# A helical minibinder against Pseudomonas ParA

A glutamate stood out at one end of the binding site on the Pseudomonas chromosome partitioning protein ParA, where it formed hydrogen bonds with tyrosine and histidine side chains of the starting binder. Beyond it ran a helical surface rich in leucine and alanine, covered by the two helices of the 66-residue minibinder. Every structure and effect described here came from computational prediction, and none was measured.

Target sequence: MNNKRRKRIAEICAQIETLKAQLENANSLKDEIEVLQGEEQESFDNLPESLQQGDKGQAMEQAVEALEEAAEQLENGLSAAIDALDEVLASLGNSSNGS

Starting binder: SKDEIKEAIKALEKFLEAIPSVIPVLIDYYKYHGGDSPRVSRLLKKLEEFADENVETIEKLIELLQ

Predicted starting complex, target first:
């Protein structure tokens, strides 16, 4: 029973560490979205005011807003998942150590 | 504890929703720029591959935690 439980806890921890590494790699994808957002915002800022107020300017503002929301959703989800996994790891580590 | 595991499952499920909500935004942005940006196309591919791998891994982890 204890060997089986200890082995299962070790397997869960290994899976959690693997998932954490994958989630941390996803931060670079969020950063790439933020680069696209910044480039679109800069292109909008460089437009003459008359074009900013026209159809193209409105489409650019909508694209900036959509990219911003996408990056925020990804960042919030990543942070919450990583923080939660760290709490589970700490709990399982305390359980196995008997601290 | 049961409470920490419940919060982890909630956070993982919320993350599973974030990735599929981002992909349509990038598809729209790709089309908005004429459908010829290699950088946006590569990002979409990376994000879709990441989503496919993580959905399965997260679902397996939720099963293990229960």
């Amino acid at each position: 029973m204890n060997n089986k439980r200890r082995k299962r806890i070790a397997e869960i921890c290994a899976q959690i560490e693997t998932l954490k590494a994958q989630l941390e790699n996803a931060n670079s994808l969020k950063d790439e979205i933020e680069v696209l957002q910044g480039e679109e915002q800069e292109s909008f800022d460089n437009l003459p005011e008359s074009l900013q107020q026209g159809d193209k300017g409105q489409a650019m503002e909508q694209a900036v807003e959509a990219l911003e929301e996408a990056a925020e959703q990804l960042e919030n989800g990543l942070s919450a998942a990583i923080d939660a996994l760290d709490e589970v790891l700490a709990s399982l580590g305390n359980s196995s150590n008997g601290s | 504890s049961k409470d920490e595991i419940k919060e982890a499952i909630k956070a993982l499920e919320k993350f599973l929703e974030a990735i599929p909500s981002v992909i349509p935004v990038l598809i729209d942005y790709y089309k908005y720029h004429g459908g010829d940006s290699p950088r946006v196309s590569r990002l979409l591919k990376k994000l879709e591959e990441f989503a496919d791998e993580n959905v399965e891994t997260i679902e397996k982890l939720i099963e293990l935690l229960q």

Each step modified the template, meaning the best design up to that point, and was compared with it.

## Along the second helix

Bearing the Leu61Trp substitution, the binder was predicted to bind less strongly, and the starting design remained the template. Leu61 had rested against target Ile16. The larger indole also reached target Ile12 and Gln15, but contacts elsewhere shifted, with binder Leu12 leaving target Leu85. Making room for the ring may have disturbed the wider fit.

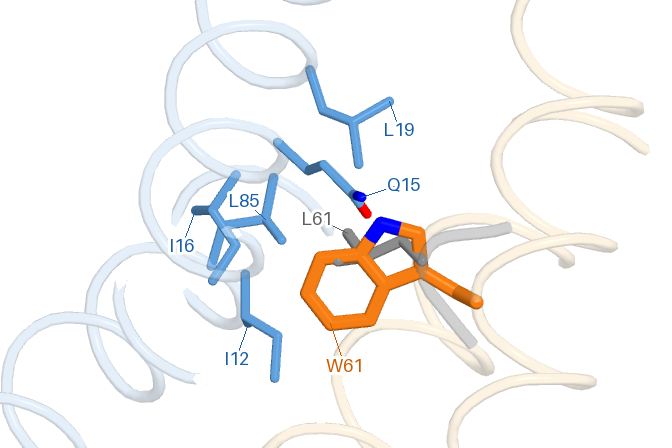
Leu61Trp, with the old side chain in gray, the new one in orange, and target residues including Ile12, Gln15 and Ile16 in blue. In every panel, a dashed line is a polar contact in that particular model; the text goes by what most predictions agree on, which may be fewer bonds.

The Asn54Val variant was expected to bind less tightly than the template and was dropped. Asn54 had packed against target Gln22, whereas valine only grazed target Leu19. Farther away, binder Tyr29 lost its hydrogen bond to target Glu40. In this template, valine apparently gave up a useful polar partner for little in return.

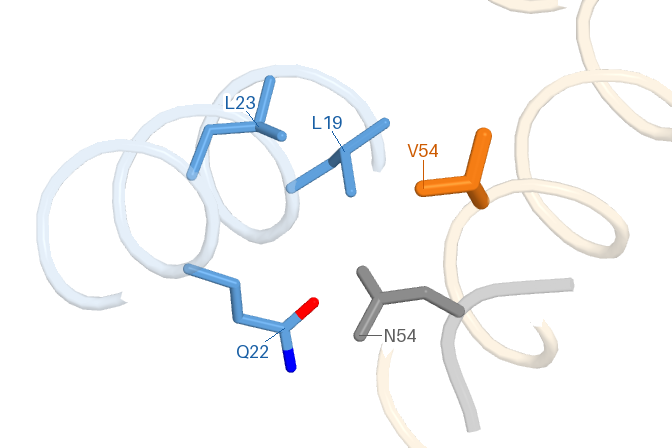
Asn54Val beside target Leu19, Gln22 and Leu23.

For Arg39Lys, the prediction was improved binding, and the variant became the template. Lysine preserved the salt bridge to target Glu39 and added packing against target Leu36, while binder Leu64 gained a backbone hydrogen bond to target Arg8. A flexible hydrocarbon chain with a charged tip plausibly suited this border between nonpolar and acidic surface.

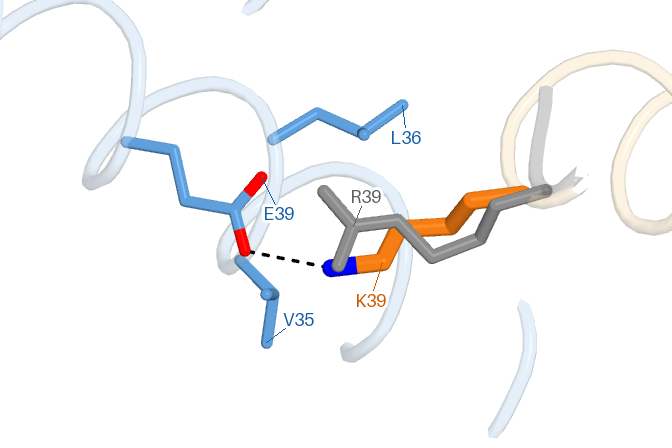
Arg39Lys with target Val35, Leu36 and Glu39.

## The amino terminus and the polar rim

Adding Ser1Pro to the binder made predicted binding much weaker, so serine stayed. Proline exchanged a backbone hydrogen bond to target Ser91 for contact with target Leu92. Neighbouring residues gained packing, but binder Leu12, Val25 and Tyr32 lost contact with target Leu85, Ala70 and Ala63, respectively. Those distant losses may have mattered more than the local exchange.

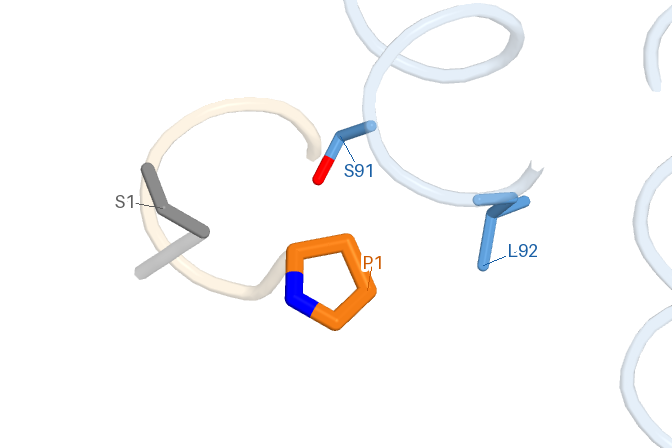
Ser1Pro near target Ser91 and Leu92, with the old binder laid onto the new pose.

Lys46Leu seemed to hurt modelled binding severely and was discarded. Lys46 had lain across target Leu29 and formed a salt bridge with target Glu32. The variant could not be placed reliably on the target, so its contacts were unknown, but leucine's inability to pair with the glutamate was a likely cause.

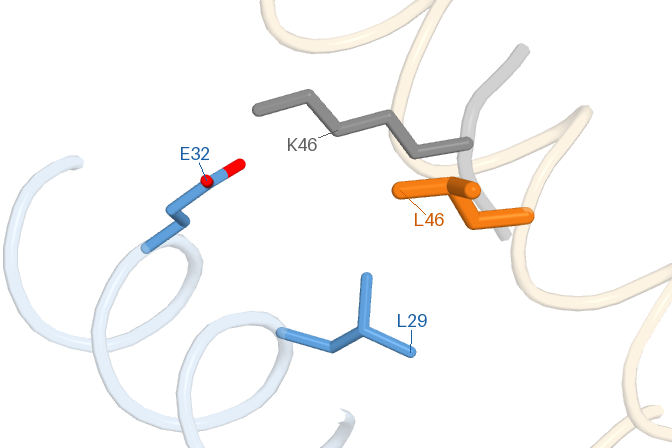
Lys46Leu with target Leu29 and Glu32.

## The hydrophobic middle

With Phe15Leu+Val22Ala, the binder was predicted to bind with about the same strength, and the template was left as it was. Leu15 retained the ring's contacts with target Leu23, Gly77 and Leu78, though not Ala81. Ala22 scarcely reached target Ala70, where valine had packed. Together, the smaller side chains appeared tolerable.

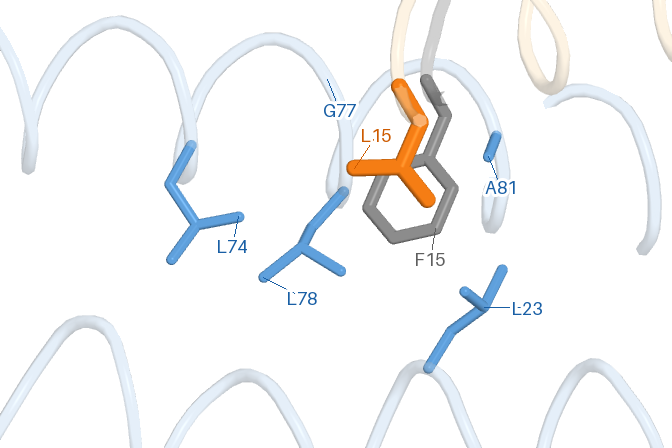
Phe15Leu among target Leu23, Gly77, Leu78 and Ala81.

The Ala8Val+Leu43Asp+Phe50Met+Leu64Met variant was expected to bind far less tightly and was set aside. It gave no dependable bound structure. In the template, binder Ala8 had met target Ala84, binder Phe50 had covered the area around target Ala26, and binder Leu64 had touched target Ile12. Binder Leu43 had sat against target Leu29, Glu32 and Ile33, probably a poor setting for a negative charge, although no single substitution could be blamed.

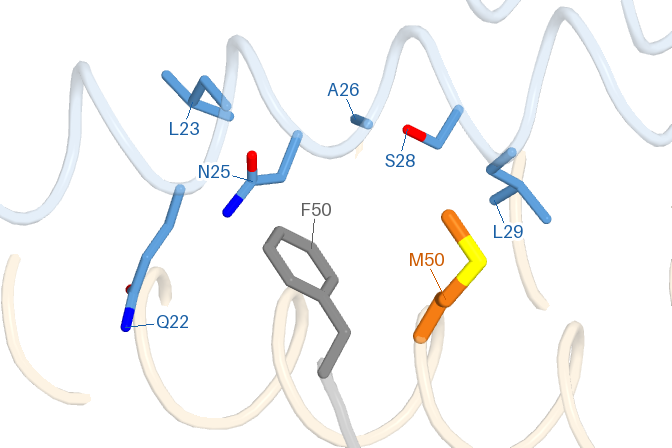
Phe50Met with target Gln22, Leu23, Ala26 and Leu29.

For Leu26Phe, the computed result was greatly weakened binding, and leucine was retained. The ring kept the contact with target Ile33 and extended to target Leu36 and Leu67. However, binder Tyr29 lost its own contact with that Leu36, and binder Tyr32 left target Ala63, suggesting that the added bulk displaced useful neighbours.

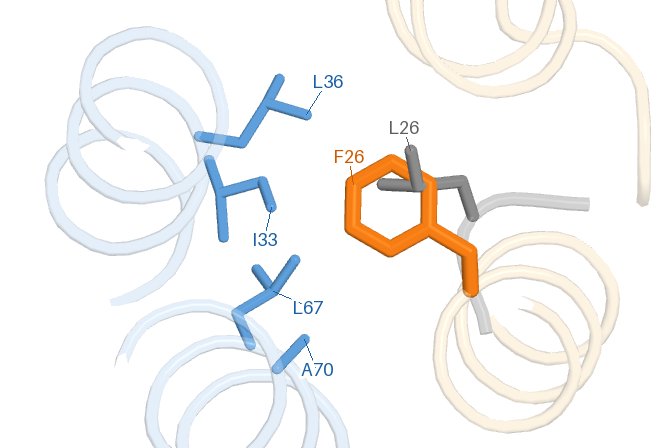
Leu26Phe among target Ile33, Leu36 and Leu67.

Introducing Leu43Ile made predicted binding much weaker, and it was not kept. Isoleucine still touched target Glu32 but traded target Leu29 and Ile33 for Leu36. Farther along the helix, binder Asn54, Ile58 and Leu61 lost their packing. Because the two isomers differ mainly in where they branch, shape seemed to matter here.

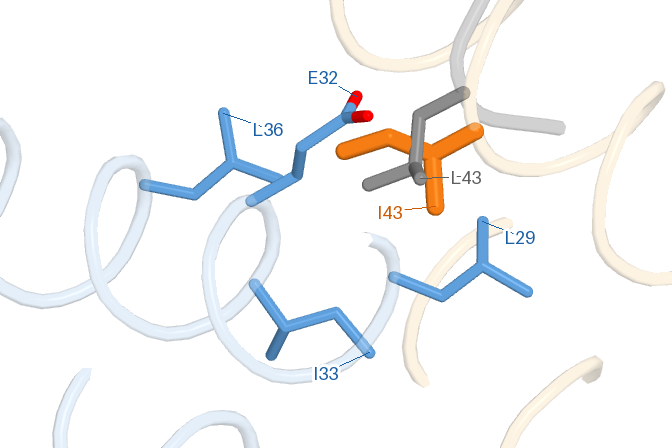
Leu43Ile with target Leu29, Glu32, Ile33 and Leu36.

Leu43Gln appeared to damage modelled binding badly, leaving the template unchanged. No trustworthy arrangement of the complex emerged. A polar amide was presumably a poor replacement for leucine against the hydrocarbon side chains of target Leu29 and Ile33.

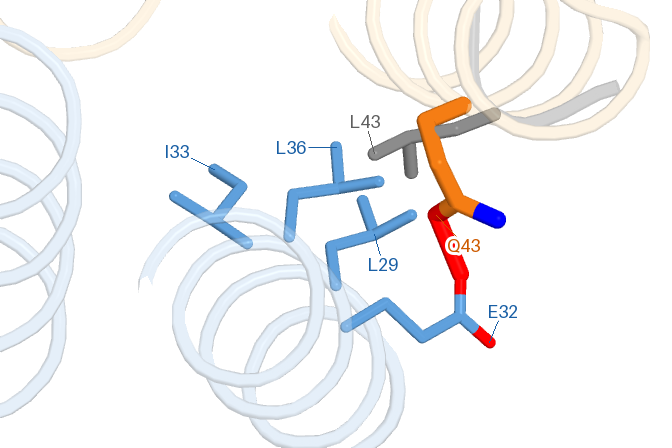
Leu43Gln beside target Leu29, Glu32 and Ile33.

## Around target Leu19, Leu23 and Leu78

Carrying Leu12Ile+Ile58Leu, the binder had essentially unchanged predicted affinity, and the pair was not adopted. Ile12 held on to target Leu85 and added target Leu19 and Leu23, while Leu58 drew back from that same Leu19. Packing gained elsewhere, on target Leu74 and Val88, may have offset losses at target Gln22, Ile33 and Ala70.

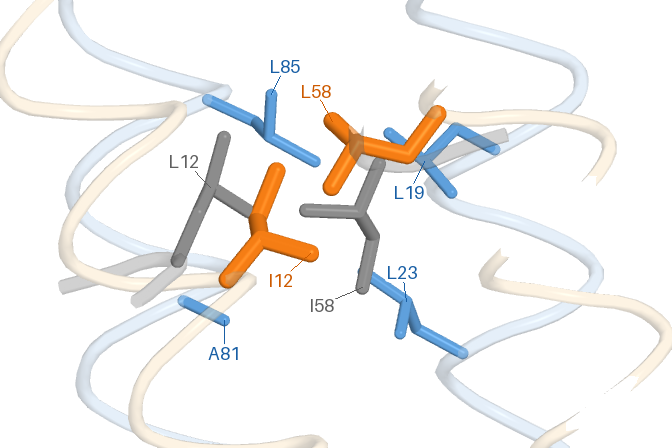
Leu12Ile+Ile58Leu with target Leu19, Leu23 and Leu85.

The Glu53Ile variant was expected to bind more tightly and became the template. Glutamate had only brushed target Gln22, whereas isoleucine settled against target Leu19, Gln22 and Leu23. Contacts along the binder's first helix were both gained and lost. The likeliest benefit was that a nonpolar side chain now covered leucines for which a carboxylate was a poor partner.

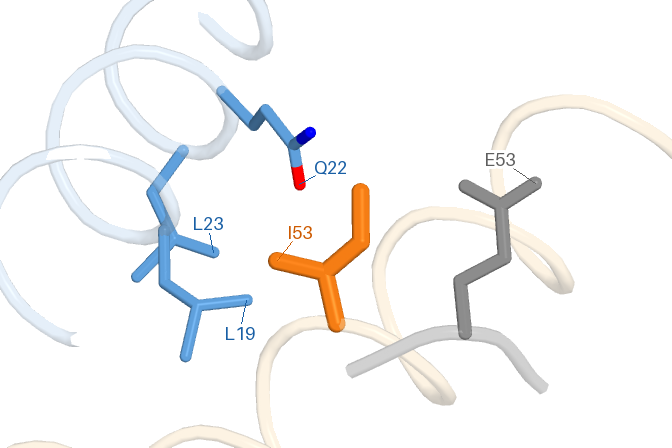
Glu53Ile against target Leu19, Gln22 and Leu23, with the old binder laid onto the new pose.

For Phe15Leu+Val40Ala+Phe50Leu+Ile62Glu, the prediction was improved binding, and all four were carried forward. Leu15 stayed on target Gly77 and Leu78 but gave up Leu74. Leu50 kept target Ala26 and reached Leu78, releasing Leu23, Asn25 and Leu29. Binder position 40 remained marginal to target Leu36, which binder Leu43 now contacted, and position 62 had no consistent partner before or after. Smaller side chains may have let the helices seat better, but their separate contributions were unresolved.

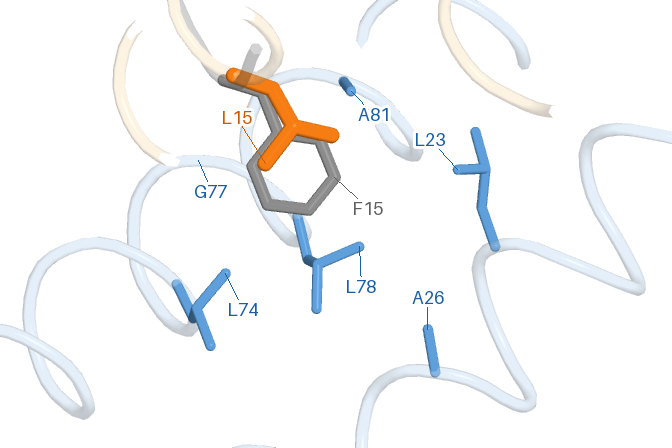
Phe15Leu near target Leu74, Gly77 and Leu78.

## Across the site and toward the carboxyl terminus

Adding Ala8Ile+Lys39Ile+Glu56Gln+Leu64Ile made predicted binding far weaker, and the set was rejected. No reliable complex was obtained. Binder Ala8 had faced target Ala84, binder Glu56 had leaned on target Leu19, and binder Leu64 had nestled among target Ile9, Ile12 and Leu92. Removing binder Lys39 necessarily ended its salt bridge with target Glu39, though crowding at position 8 or altered branching at position 64 could also have contributed.

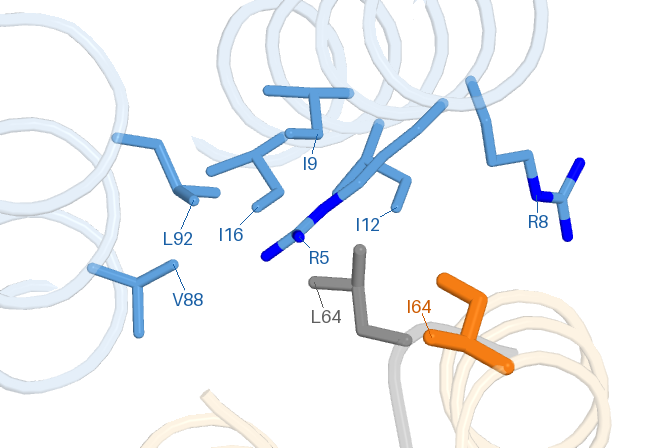
Leu64Ile among target Arg8, Ile9, Ile12 and Leu92.

Leu47Tyr seemed to hurt computed binding and was not retained. Tyrosine preserved the contact with target Leu74 and added target Ile33, but binder Leu50 came away from target Leu78. A bulky ring with a hydroxyl group may have fitted awkwardly in these nonpolar surroundings.

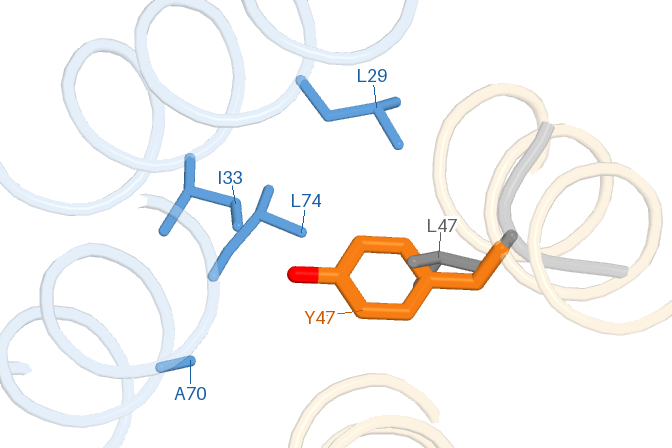
Leu47Tyr with target Leu29, Ile33 and Leu74.

Bearing Lys60Glu+Glu63Phe, the binder was predicted to bind much less strongly, so both original residues stayed. Glu60 removed a positive charge from beside target Arg8, but lost lysine's hydrogen bond to target Gln15 and swapped target Ile16 for Ile12. Phe63 lay against target Arg8 where glutamate had formed a salt bridge. The new packing apparently could not repay the lost polar interactions.

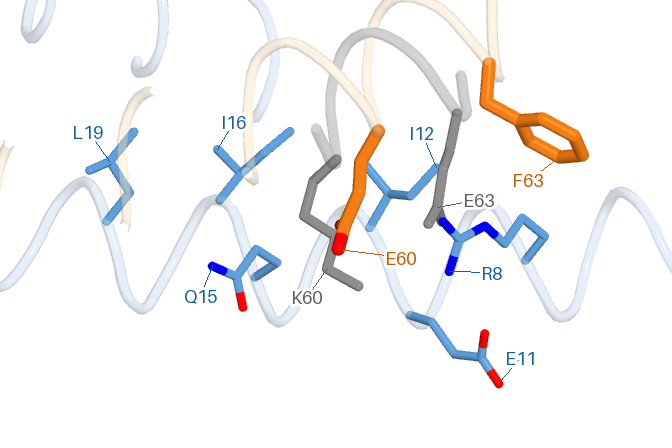
Lys60Glu+Glu63Phe with target Arg8, Ile12, Gln15 and Ile16.

## The margins of the interface

The Ala18Asp+Asn54Val variant was expected to bind more tightly and became the template. Ala18 had skimmed target Gln73, and aspartate did little more, also brushing target Gly77. Val54 just reached target Leu23. These faint contacts did not explain the gain. Unlike in the starting design, Asn54 had no steady partner in this template, so replacing it may have cost less.

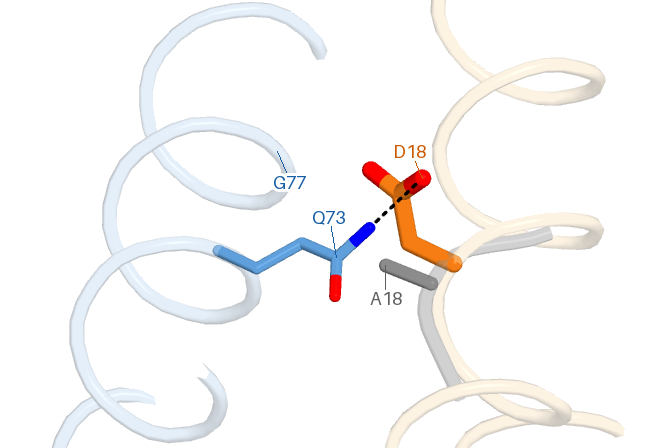
Ala18Asp beside target Gln73 and Gly77.

For Ser1Pro on this template, predicted binding was about unchanged, and the substitution was not adopted. Proline again traded the backbone hydrogen bond to target Ser91 for contact with target Leu92. Binder Glu4 exchanged its hydrogen bond for packing, and binder Leu61 left target Ile16. The contrast with the earlier step suggested that proline's cost depended on the rest of the binder.

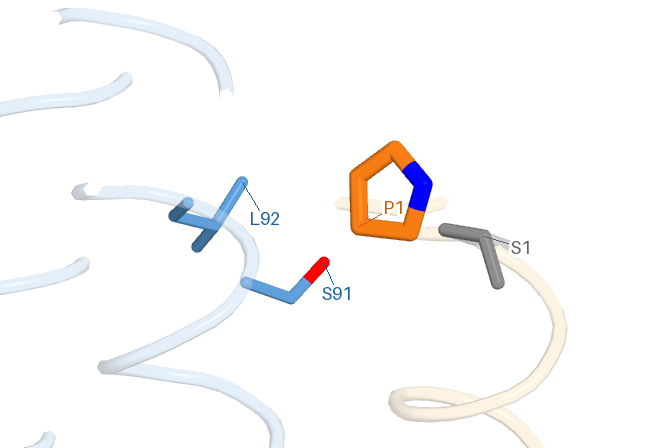
Ser1Pro with target Ser91 and Leu92.

## The whole interface

The best design carried Phe15Leu+Ala18Asp+Arg39Lys+Val40Ala+Phe50Leu+Glu53Ile+Asn54Val+Ile62Glu. It was predicted to bind far better than the starting binder, with a confidently modelled interface.

Final binder: SKDEIKEAIKALEKLLEDIPSVIPVLIDYYKYHGGDSPKASRLLKKLEELADIVVETIEKLEELLQ

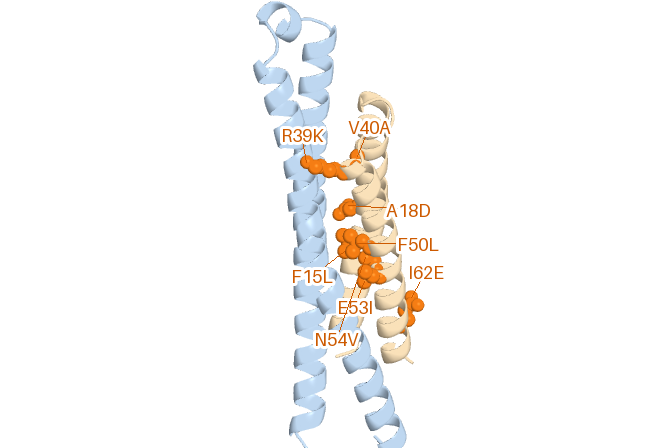
The final complex, with the target in pale blue, the binder in pale orange, and side chains that differ from the start as orange spheres.

The predictions favored medium-sized aliphatic side chains through the middle of the interface: binder Leu43 against target Ile33, binder Ile53 against target Leu23, and binder Leu15 and Leu50 around target Leu78. Position 43 accepted none of the replacements tried, even isoleucine. Aromatic rings in place of binder Leu26, Leu47 or Leu61 were disfavored despite their added local contacts.

At the rim, the predictions favored keeping complementary polar groups. Binder Lys39, Lys46 and Glu63 paired with target Glu39, Glu32 and Arg8, respectively, while binder Lys60 hydrogen-bonded to target Gln15. Binder Tyr29 and His33, which were never varied, remained against target Glu40. Lysine appeared well suited where it could both cover a leucine and reach a glutamate. Replacing a salt-bridging residue with a hydrophobic one was the change to avoid, since every variant that did so, alone or in combination, was predicted to bind far more weakly.